# Side-chain requirements of a minibinder against a Pirellulaceae acetyltransferase

A phenylalanine on the surface of a Pirellulaceae acetyltransferase is the landmark of this binding site: a strand and a helix of the 91-residue starting minibinder meet over its ring. All structures and changes in binding described here come from prediction, and none has been measured.

Target sequence (possibly a single domain): MMARQHCHMVNTTEPRAAKLRCSILKELFGSGGDSVWLEPPFRCDNGTNIYLGEKVYFNFDCVILDVCEVRIGNKVFIAPGVHIYAATHPLDAN

Starting binder: SKYYIFEAKGYKSTKVRLDKNVYLVLIYDKDGKPSSGAMQPSDEVESSEEVIRALERGIKEFEEKGDERAKKVVEKMLKSFKEFIKKRFFQ

A model of the two together, with the target as the first chain:
């Protein structure tokens, strides 16, 4: 349950603790977490199937169910409330 | 540099060029309608104002096409991008 613990840690950081969130996400994501900027809350299924390019930005309320691989390119700016369900079957109907 | 925005199974998206240097991905819900998105500035973008103008152009173009859902996605993105700039100055 590494993803639940890391997401909980990210989601309980102080609003300005972007470096702390990045350090947590570096351990969570398969790649690219060393330069990611993320506004909580964030949820994912595994985390390790998420591969980011450099300098990816996540707005708040993003959900990535990475049962299968999810790859995100360099400098991608992700809008609030993006849900990506990378599975053959939905894990969450919402 | 990488110019793909999302590569994932099990969802639909469309990549749209908003301007010479700014790409948009519209993400579709299960009913085939735009519900969210992301954008990718290329390495050739030189300012946040260039990105803002590209987003504003996209809003106008979707309005002219009558695609209200795509328009709302880009409006939300523009608002959040402006807030991002305020937080980071130039990051």
């Amino acid at each position: 349950m590494m993803a639940r613990q890391h997401c909980h840690m990210v989601n309980t950081t102080e609003p300005r603790a972007a470096k702390l969130r990045c350090s947590i996400l570096k351990e969570l994501f398969g790649s690219g977490g060393d330069s990611v900027w993320l506004e909580p809350p964030f949820r994912c299924d595994n985390g390790t199937n998420i591969y980011l390019g450099e300098k990816v930005y996540f707005n708040f309320d993003c959900v990535i169910l990475d049962v299968c691989e999810v790859r995100i390119g360099n400098k991608v700016f992700i809008a609030p409330g993006v849900h990506i369900y990378a599975a053959t079957h939905p894990l969450d109907a919402n | 540099s990488k110019y793909y925005i999302f590569e994932a199974k099990g969802y639909k998206s469309t990549k749209v060029r908003l301007d010479k240097n700014v790409y948009l991905v519209l993400i579709y819900d299960k009913d085939g309608k735009p519900s969210s998105g992301a954008m990718q500035p290329s390495d050739e973008v030189e300012s946040s104002e260039e990105v803002i103008r590209a987003l504003e152009r996209g809003i106008k173009e979707f309005e002219e096409k009558g695609d209200e859902r795509a328009k709302k996605v880009v409006e939300k993105m523009l608002k959040s991008f402006k807030e991002f700039i305020k937080k980071r100055f130039f990051q």

That phenylalanine is target F77. Binder strand 3 runs alongside it, forming backbone hydrogen bonds to target F77 and A79, while helix 2 covers the ring and reaches target Y57, W37 and E39. The binder's N-terminal loop lies against a hydrophobic patch made of target V70, I72, V76, I78 and I84.

Substitutions always refer to the binder. Each variant is built on, and compared with, the best design so far, called the template.

## 1. K9R/K76A

K9R/K76A leaves predicted binding about the same, and the template stands. Loop residue K9 only grazes target E69 and Y85 to A87, and arginine merely brushes target A93. In helix 2, neither K76 nor its replacement holds a steady contact, so little is at stake.

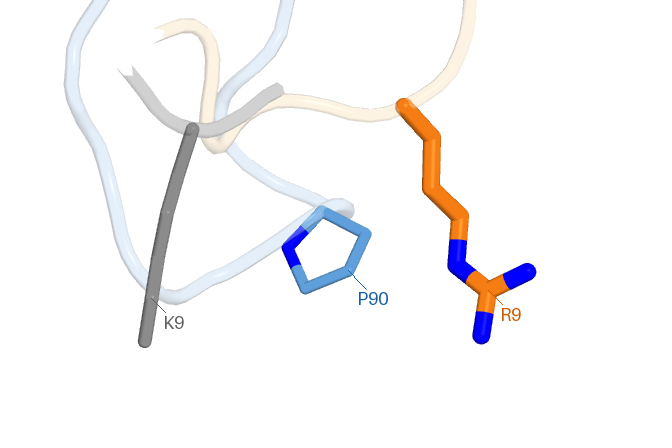
K9R near target P90, with the old binder laid onto the new pose; in close-ups the old side chain is gray, the new one orange and target residues blue. Only one of the repeated predictions is pictured each time, with dashes for its possible hydrogen bonds; the text goes by what most predictions agree on, which may be fewer bonds.

## 2. K9L/F81I

With K9L/F81I, computed binding goes down. Leucine 9 finds no lasting partner, while isoleucine 81 in helix 2 still touches target F77. The pose shifts, however: binder I5 loses its backbone hydrogen bond to target G73, and binder F6 leaves target I72 and I78. Either substitution could be responsible.

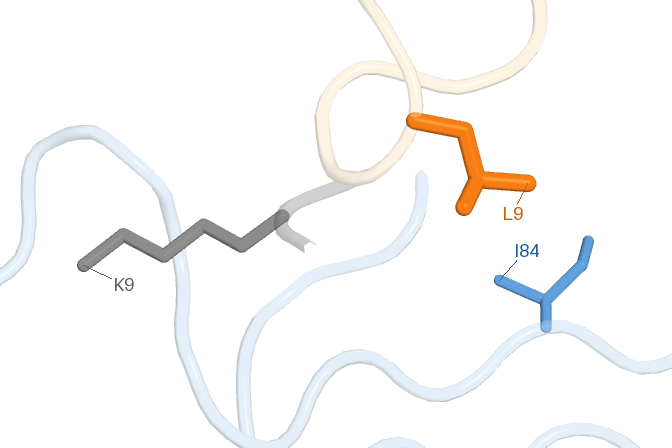
K9L and target I84, with the old binder superimposed on the new pose.

## 3. K2L/A38Q/F81Y

K2L/A38Q/F81Y ranks far lower and yields no reliable pose. In the template, binder K2 rests against target N74, A38 against I78, and F81 against F77. Polar groups at the latter two hydrophobic contacts may be costly to bury, although no new contacts are available to confirm this.

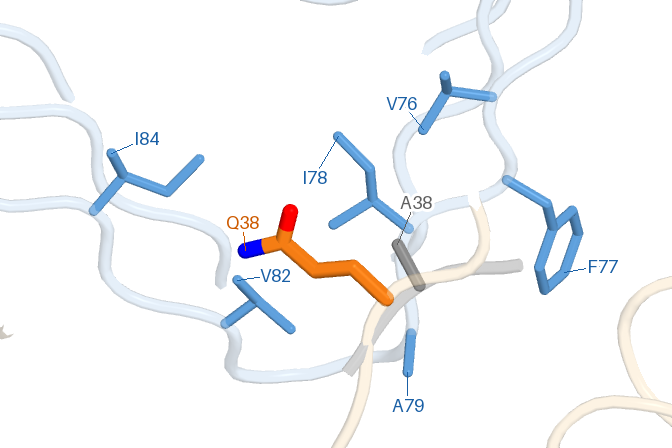
A38Q with target V76 to A79, V82 and I84.

## 4. F6L/A8Y/K87E

Predicted binding is weaker for F6L/A8Y/K87E. Binder F6 spans target I72, I78 and I84, whereas leucine keeps only I84. Tyrosine 8 loses the contact that alanine makes with target V70. In helix 2, glutamate 87 touches target W37 but replaces a salt bridge to target E39 with a like charge nearby. All three changes plausibly cost something.

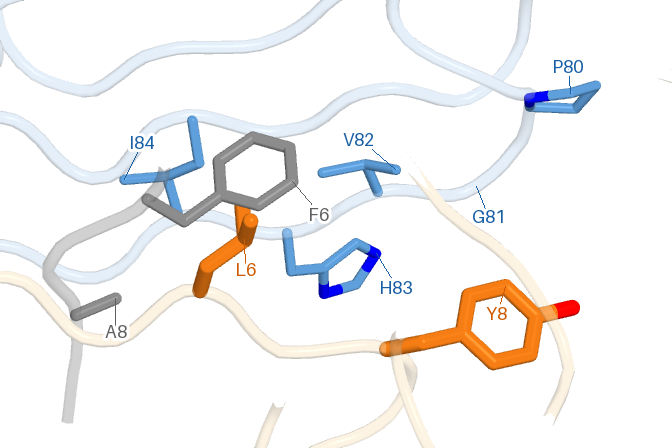
F6L and A8Y with target P80 to I84, the old binder laid onto the new pose.

## 5. S1Y/F84I

S1Y/F84I comes out behind in the prediction. Binder position 1 has no stable contact before or after, and isoleucine 84 in helix 2 meets target Y57 and F77 just as phenylalanine does. The contacts do not explain the decline, though a β-branched side chain may fit these rings less well.

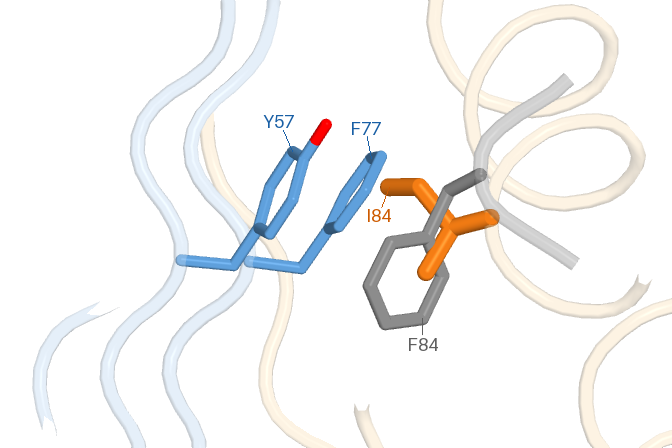
F84I beside target Y57 and F77.

## 6. K9L/A38G/Q40S

K9L/A38G/Q40S is computed to be strongly unfavorable, with no dependable pose. Binder K9 is peripheral, but the other two belong to strand 3: A38 contacts target I78, and Q40 lies against target V76 while hydrogen-bonding to the N74 backbone. Shortening both probably removes packing, and glycine may also loosen the strand.

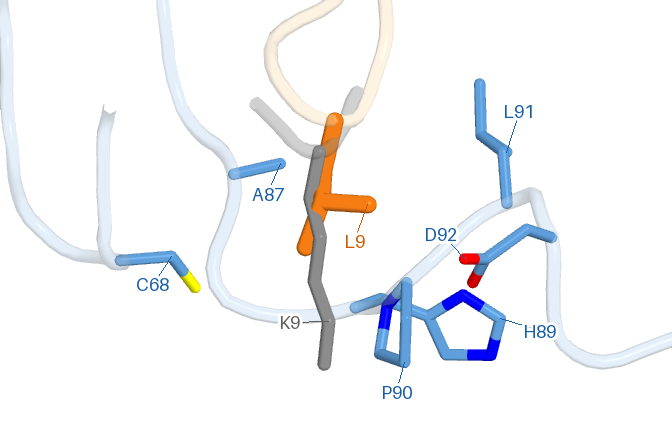
K9L with target C68, A87 and H89 to D92.

## 7. S36T/D43Q

Computed binding falls sharply with S36T/D43Q, and the binder cannot be placed with confidence. Strand residue S36 originally touches target V82, where threonine would add a methyl group. Loop residue D43 forms a salt bridge with target K75, which neutral glutamine cannot. The lost charge is a plausible but unproven cause.

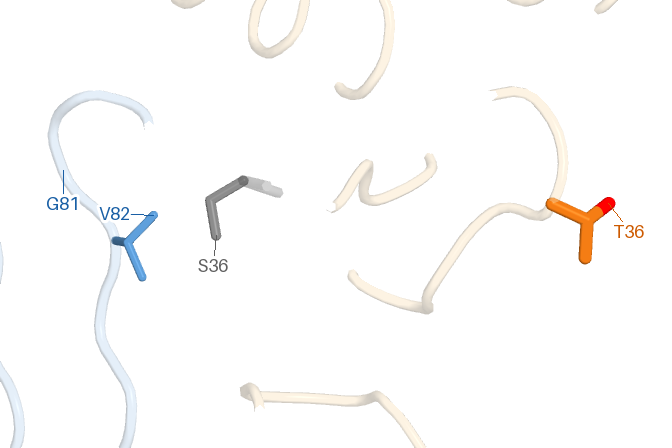
S36T near target G81 and V82, with the variant laid onto the earlier design's pose.

## 8. M39F/M77L

M39F/M77L ranks higher and becomes the template. Phenylalanine 39 preserves the backbone hydrogen bond and packing that methionine makes with target F77, now offering one aromatic ring to another. In helix 2, leucine 77 contacts target A79, where methionine contacted F77. Binder K76 gains target P80, while binder S80 loses its hydrogen bond to target N59. A better hydrophobic fit may outweigh that loss, but the credit belongs to the pair.

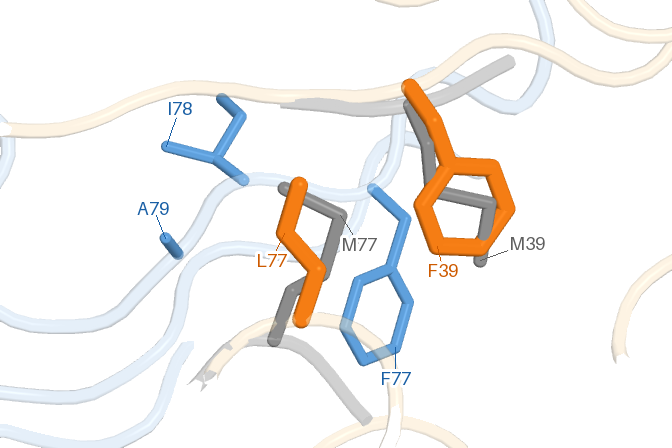
M39F and M77L around target F77, I78 and A79.

## 9. E7R/F84M/K87R

Computed binding goes up with E7R/F84M/K87R, and all three are carried forward. Loop position 7 keeps its backbone hydrogen bond to target R71, and flexible methionine 84 retains target Y57 and F77. Binder K87 has no steady contact in the current template, whereas arginine lies against target E39 and forms a salt bridge with it. This restored charge pair is the most visible gain, though it is not tested alone.

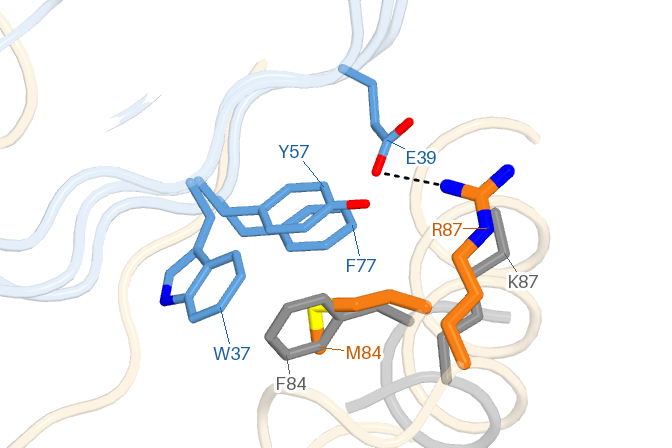
F84M and K87R with target W37, E39, Y57 and F77.

## 10. K30Y/A38T/F39Y

K30Y/A38T/F39Y falls far behind in the prediction and has no trustworthy pose. Loop residue K30 has no regular partner, but binder A38 and F39 sit against target I78 and F77. Both strand substitutions bring a hydroxyl to a nonpolar contact, where it may lack a hydrogen-bonding partner.

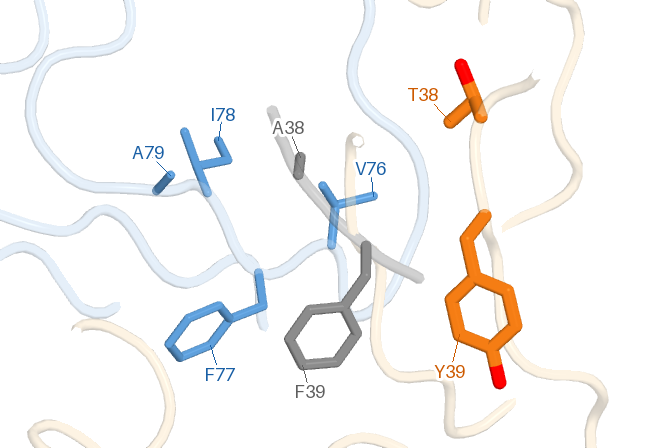
F39Y and A38T with target V76 to A79, the variant superimposed on the earlier design's pose.

## 11. Y11G/Q40N

Predicted binding is much weaker for Y11G/Q40N. Glycine gives up the contact between binder Y11 and target I84, while asparagine 40 keeps glutamine's contacts with target N74 and V76. The pose moves: binder S80 regains target N59, but I5 loses its hydrogen bond to target G73, F6 leaves I78, and A8 leaves V70. Glycine may make the loop too flexible, although the shorter amide could also contribute.

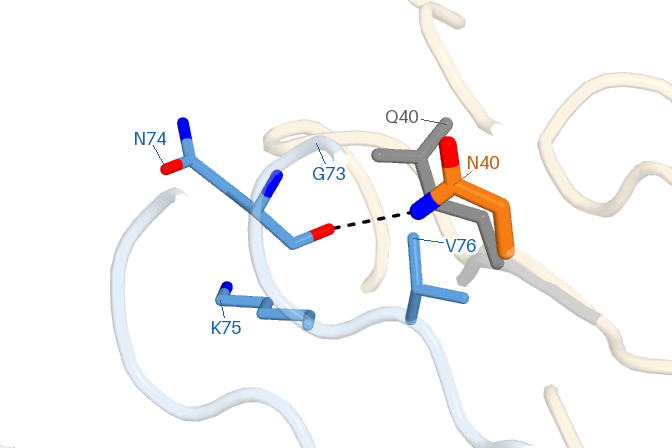
Q40N beside target G73 to V76.

## 12. Q40P/M84L/F90Y

Q40P/M84L/F90Y ranks far lower, without a credible pose. Proline has neither a backbone NH nor a side-chain amide, so it may distort strand 3 and forfeit the hydrogen bond to target N74. Binder M84 normally contacts target Y57 and F77, and F90 in helix 2 has no steady contact. Proline is the likeliest cause on chemical grounds.

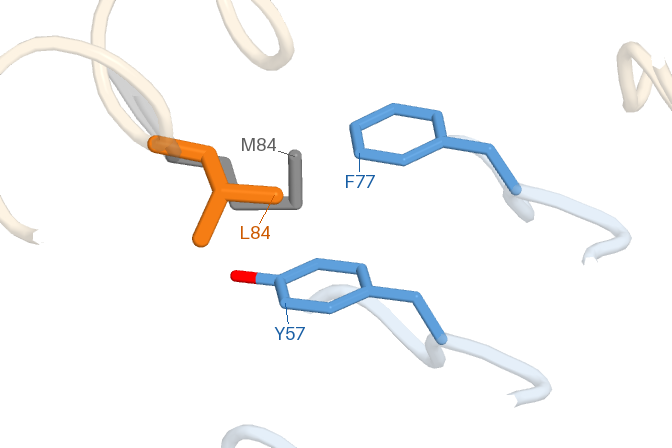
M84L near target Y57 and F77, with the variant laid onto the earlier design's pose.

## 13. F6I/Y11L/A38L

F6I/Y11L/A38L comes out ahead in the prediction and is adopted as the template. Isoleucine 6 holds target I72 and I84 but releases I78, while leucine 38 keeps I78 and extends to target V76. Leucine 11 no longer reaches target I84, and binder I27 loses target V82. The smaller loop residue and larger strand residue may share the hydrophobic patch more effectively. Tyrosine's contact at position 11 appears dispensable in this setting.

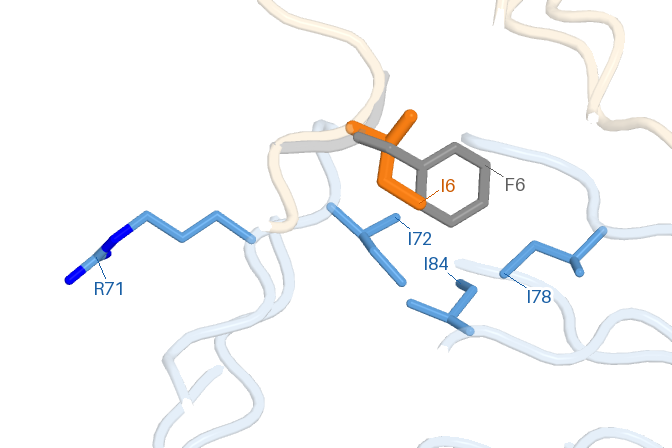
F6I with target R71, I72, I78 and I84.

## 14. Y4F/D43E

Y4F/D43E is computed to be roughly neutral, so the template is retained. Phenylalanine 4 covers target R71, I72 and G73 as tyrosine does, and glutamate 43 maintains the salt bridge to target K75. The ring and the negative charge seem to matter more than the hydroxyl or the exact length.

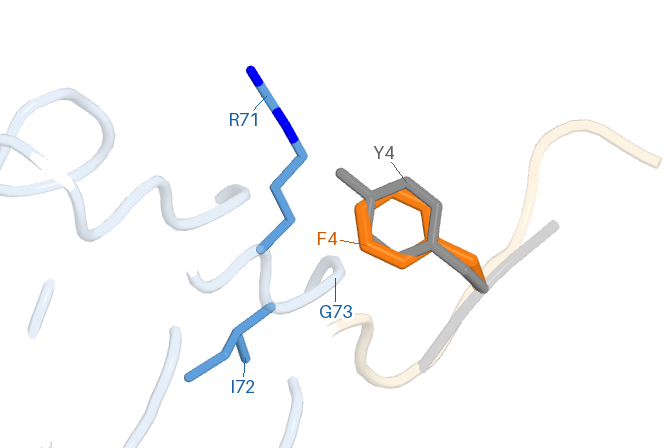
Y4F against target R71, I72 and G73.

## 15. I6F/L38A/F39A

Computed binding goes down with I6F/L38A/F39A. Phenylalanine 6 recovers target I78 and binder I27 recovers target V82, but alanine 38 loses target V76 and binder K9 loses a contact with target T88. Alanine 39 keeps the backbone hydrogen bond to target F77 without packing on its ring. Backbone pairing apparently needs side-chain support, though two reversions accompany this change.

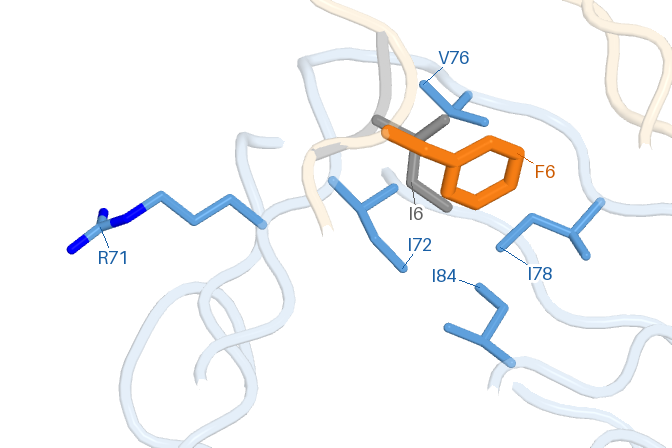
I6F among target R71, I72, V76, I78 and I84.

## 16. Y4W/I5F/S36E

Y4W/I5F/S36E is strongly unfavorable in the prediction. Tryptophan 4 loses target R71 and only skims I72 and G73. Phenylalanine 5 keeps the backbone hydrogen bond to target G73 but loses V76. Glutamate 36 sits more firmly on target V82 than serine does and hydrogen-bonds to the H83 backbone, which seemingly cannot offset the poor fit of the larger loop residues.

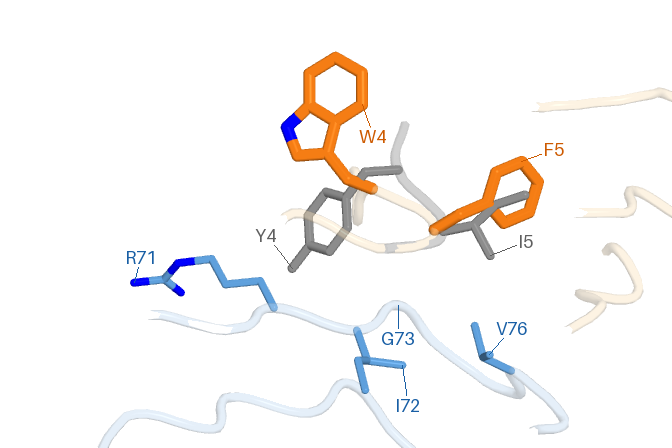
I5F and Y4W with target R71, I72, G73 and V76.

## 17. Q40N/K76Y

Q40N/K76Y ranks lower. Asparagine 40 again preserves the contacts with target N74 and V76, and tyrosine 76 rests on target P80 as lysine does. With the partners unchanged, the contacts offer no explanation.

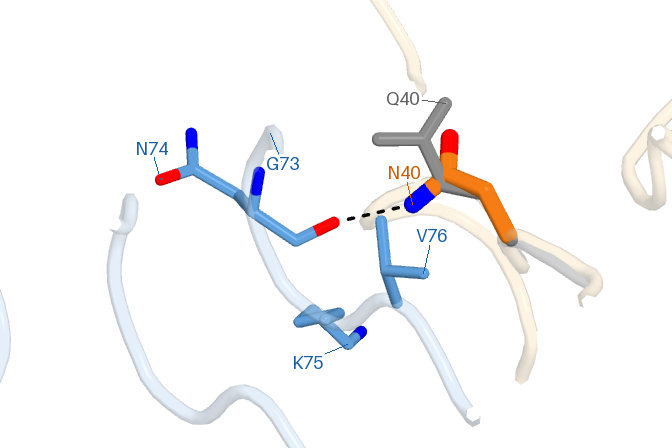
Q40N alongside target G73, N74, K75 and V76.

## 18. I5L/R7L/K76L

Predicted binding is far weaker for I5L/R7L/K76L. Leucine 76 stays on target P80, but the pose shifts and the loop relocates. Leucine 5 trades target G73 and V76 for I84, and leucine 7 loses the backbone hydrogen bond to target R71, only grazing H83 and Y85. Binder I6 leaves target I72 and I84 to pair with Y85, Y4 loses target R71, and I27 regains V82. Side chains thus seem to influence where this loop pairs its backbone.

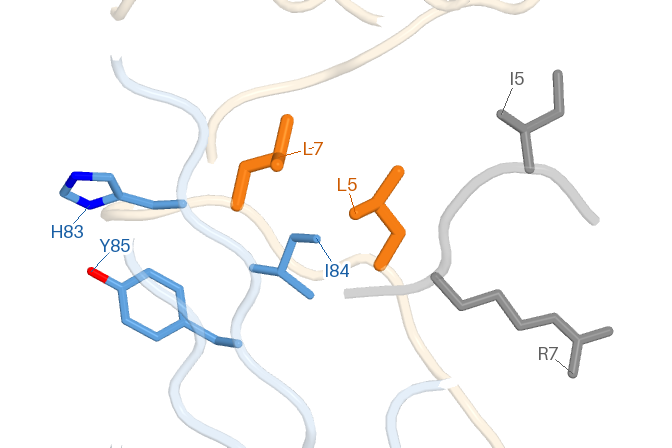
I5L and R7L near target H83, I84 and Y85, with the old binder laid onto the new pose.

## 19. A8S/S36A/F81M

Computed binding drops steeply with A8S/S36A/F81M, and no reliable pose emerges. In the template, binder A8 contacts target V70, S36 grazes V82, and F81 meets F77. Added polarity at position 8 or the missing ring at 81 could be to blame, but their effects cannot be separated.

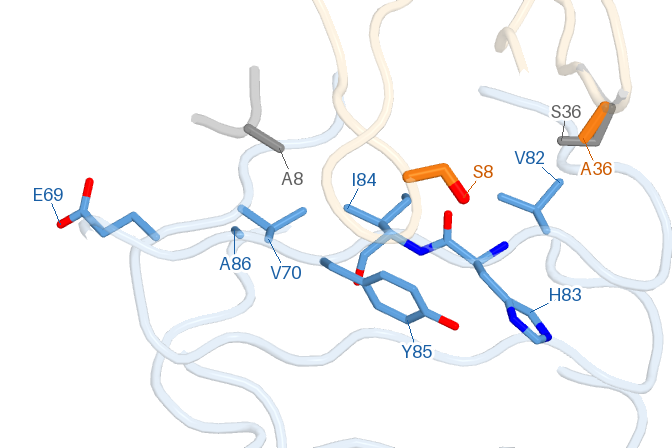
A8S and S36A with target E69, V70 and V82 to A86, the variant laid onto the earlier design's pose.

## What the target wants from a binder

The best design is variant 13, which combines M39F/M77L, E7R/F84M/K87R and F6I/Y11L/A38L. It ranks far above the starting binder, and its interface is predicted with confidence.

Final sequence: SKYYIIRAKGLKSTKVRLDKNVYLVLIYDKDGKPSSGLFQPSDEVESSEEVIRALERGIKEFEEKGDERAKKVVEKLLKSFKEMIKRRFFQ

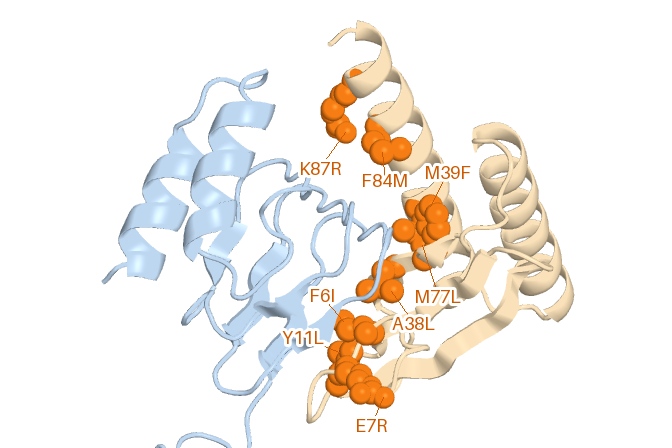
The final complex, with the target pale blue, the binder pale orange and side chains that differ from the start shown as orange spheres.

The predictions favor a hydrophobic enclosure of target F77, built from binder F39, L77, F81 and M84, with M84 also meeting target Y57. On strand 3, they favor backbone pairing at positions 37 and 39, leucine at 38 against target V76 and I78, and glutamine at 40 beside target N74.

In the N-terminal loop, the favored pattern is tyrosine or phenylalanine at 4, isoleucines at 5 and 6, and alanine at 8, with backbone hydrogen bonds to target R71 and G73. At the margins, the predictions prefer complementary charges: an acid at binder 43 for target K75, and arginine at 87 for target E39.

Variants fare worse in the predictions when they carry polar residues or glycine at binder 38, alanine or tyrosine at 39, shorter residues or proline at 40, larger rings at 4, 5 or 8, replacements for F81, a neutral residue at 43 or an acid at 87. Because every variant combines substitutions, these preferences remain inferences from groups of changes.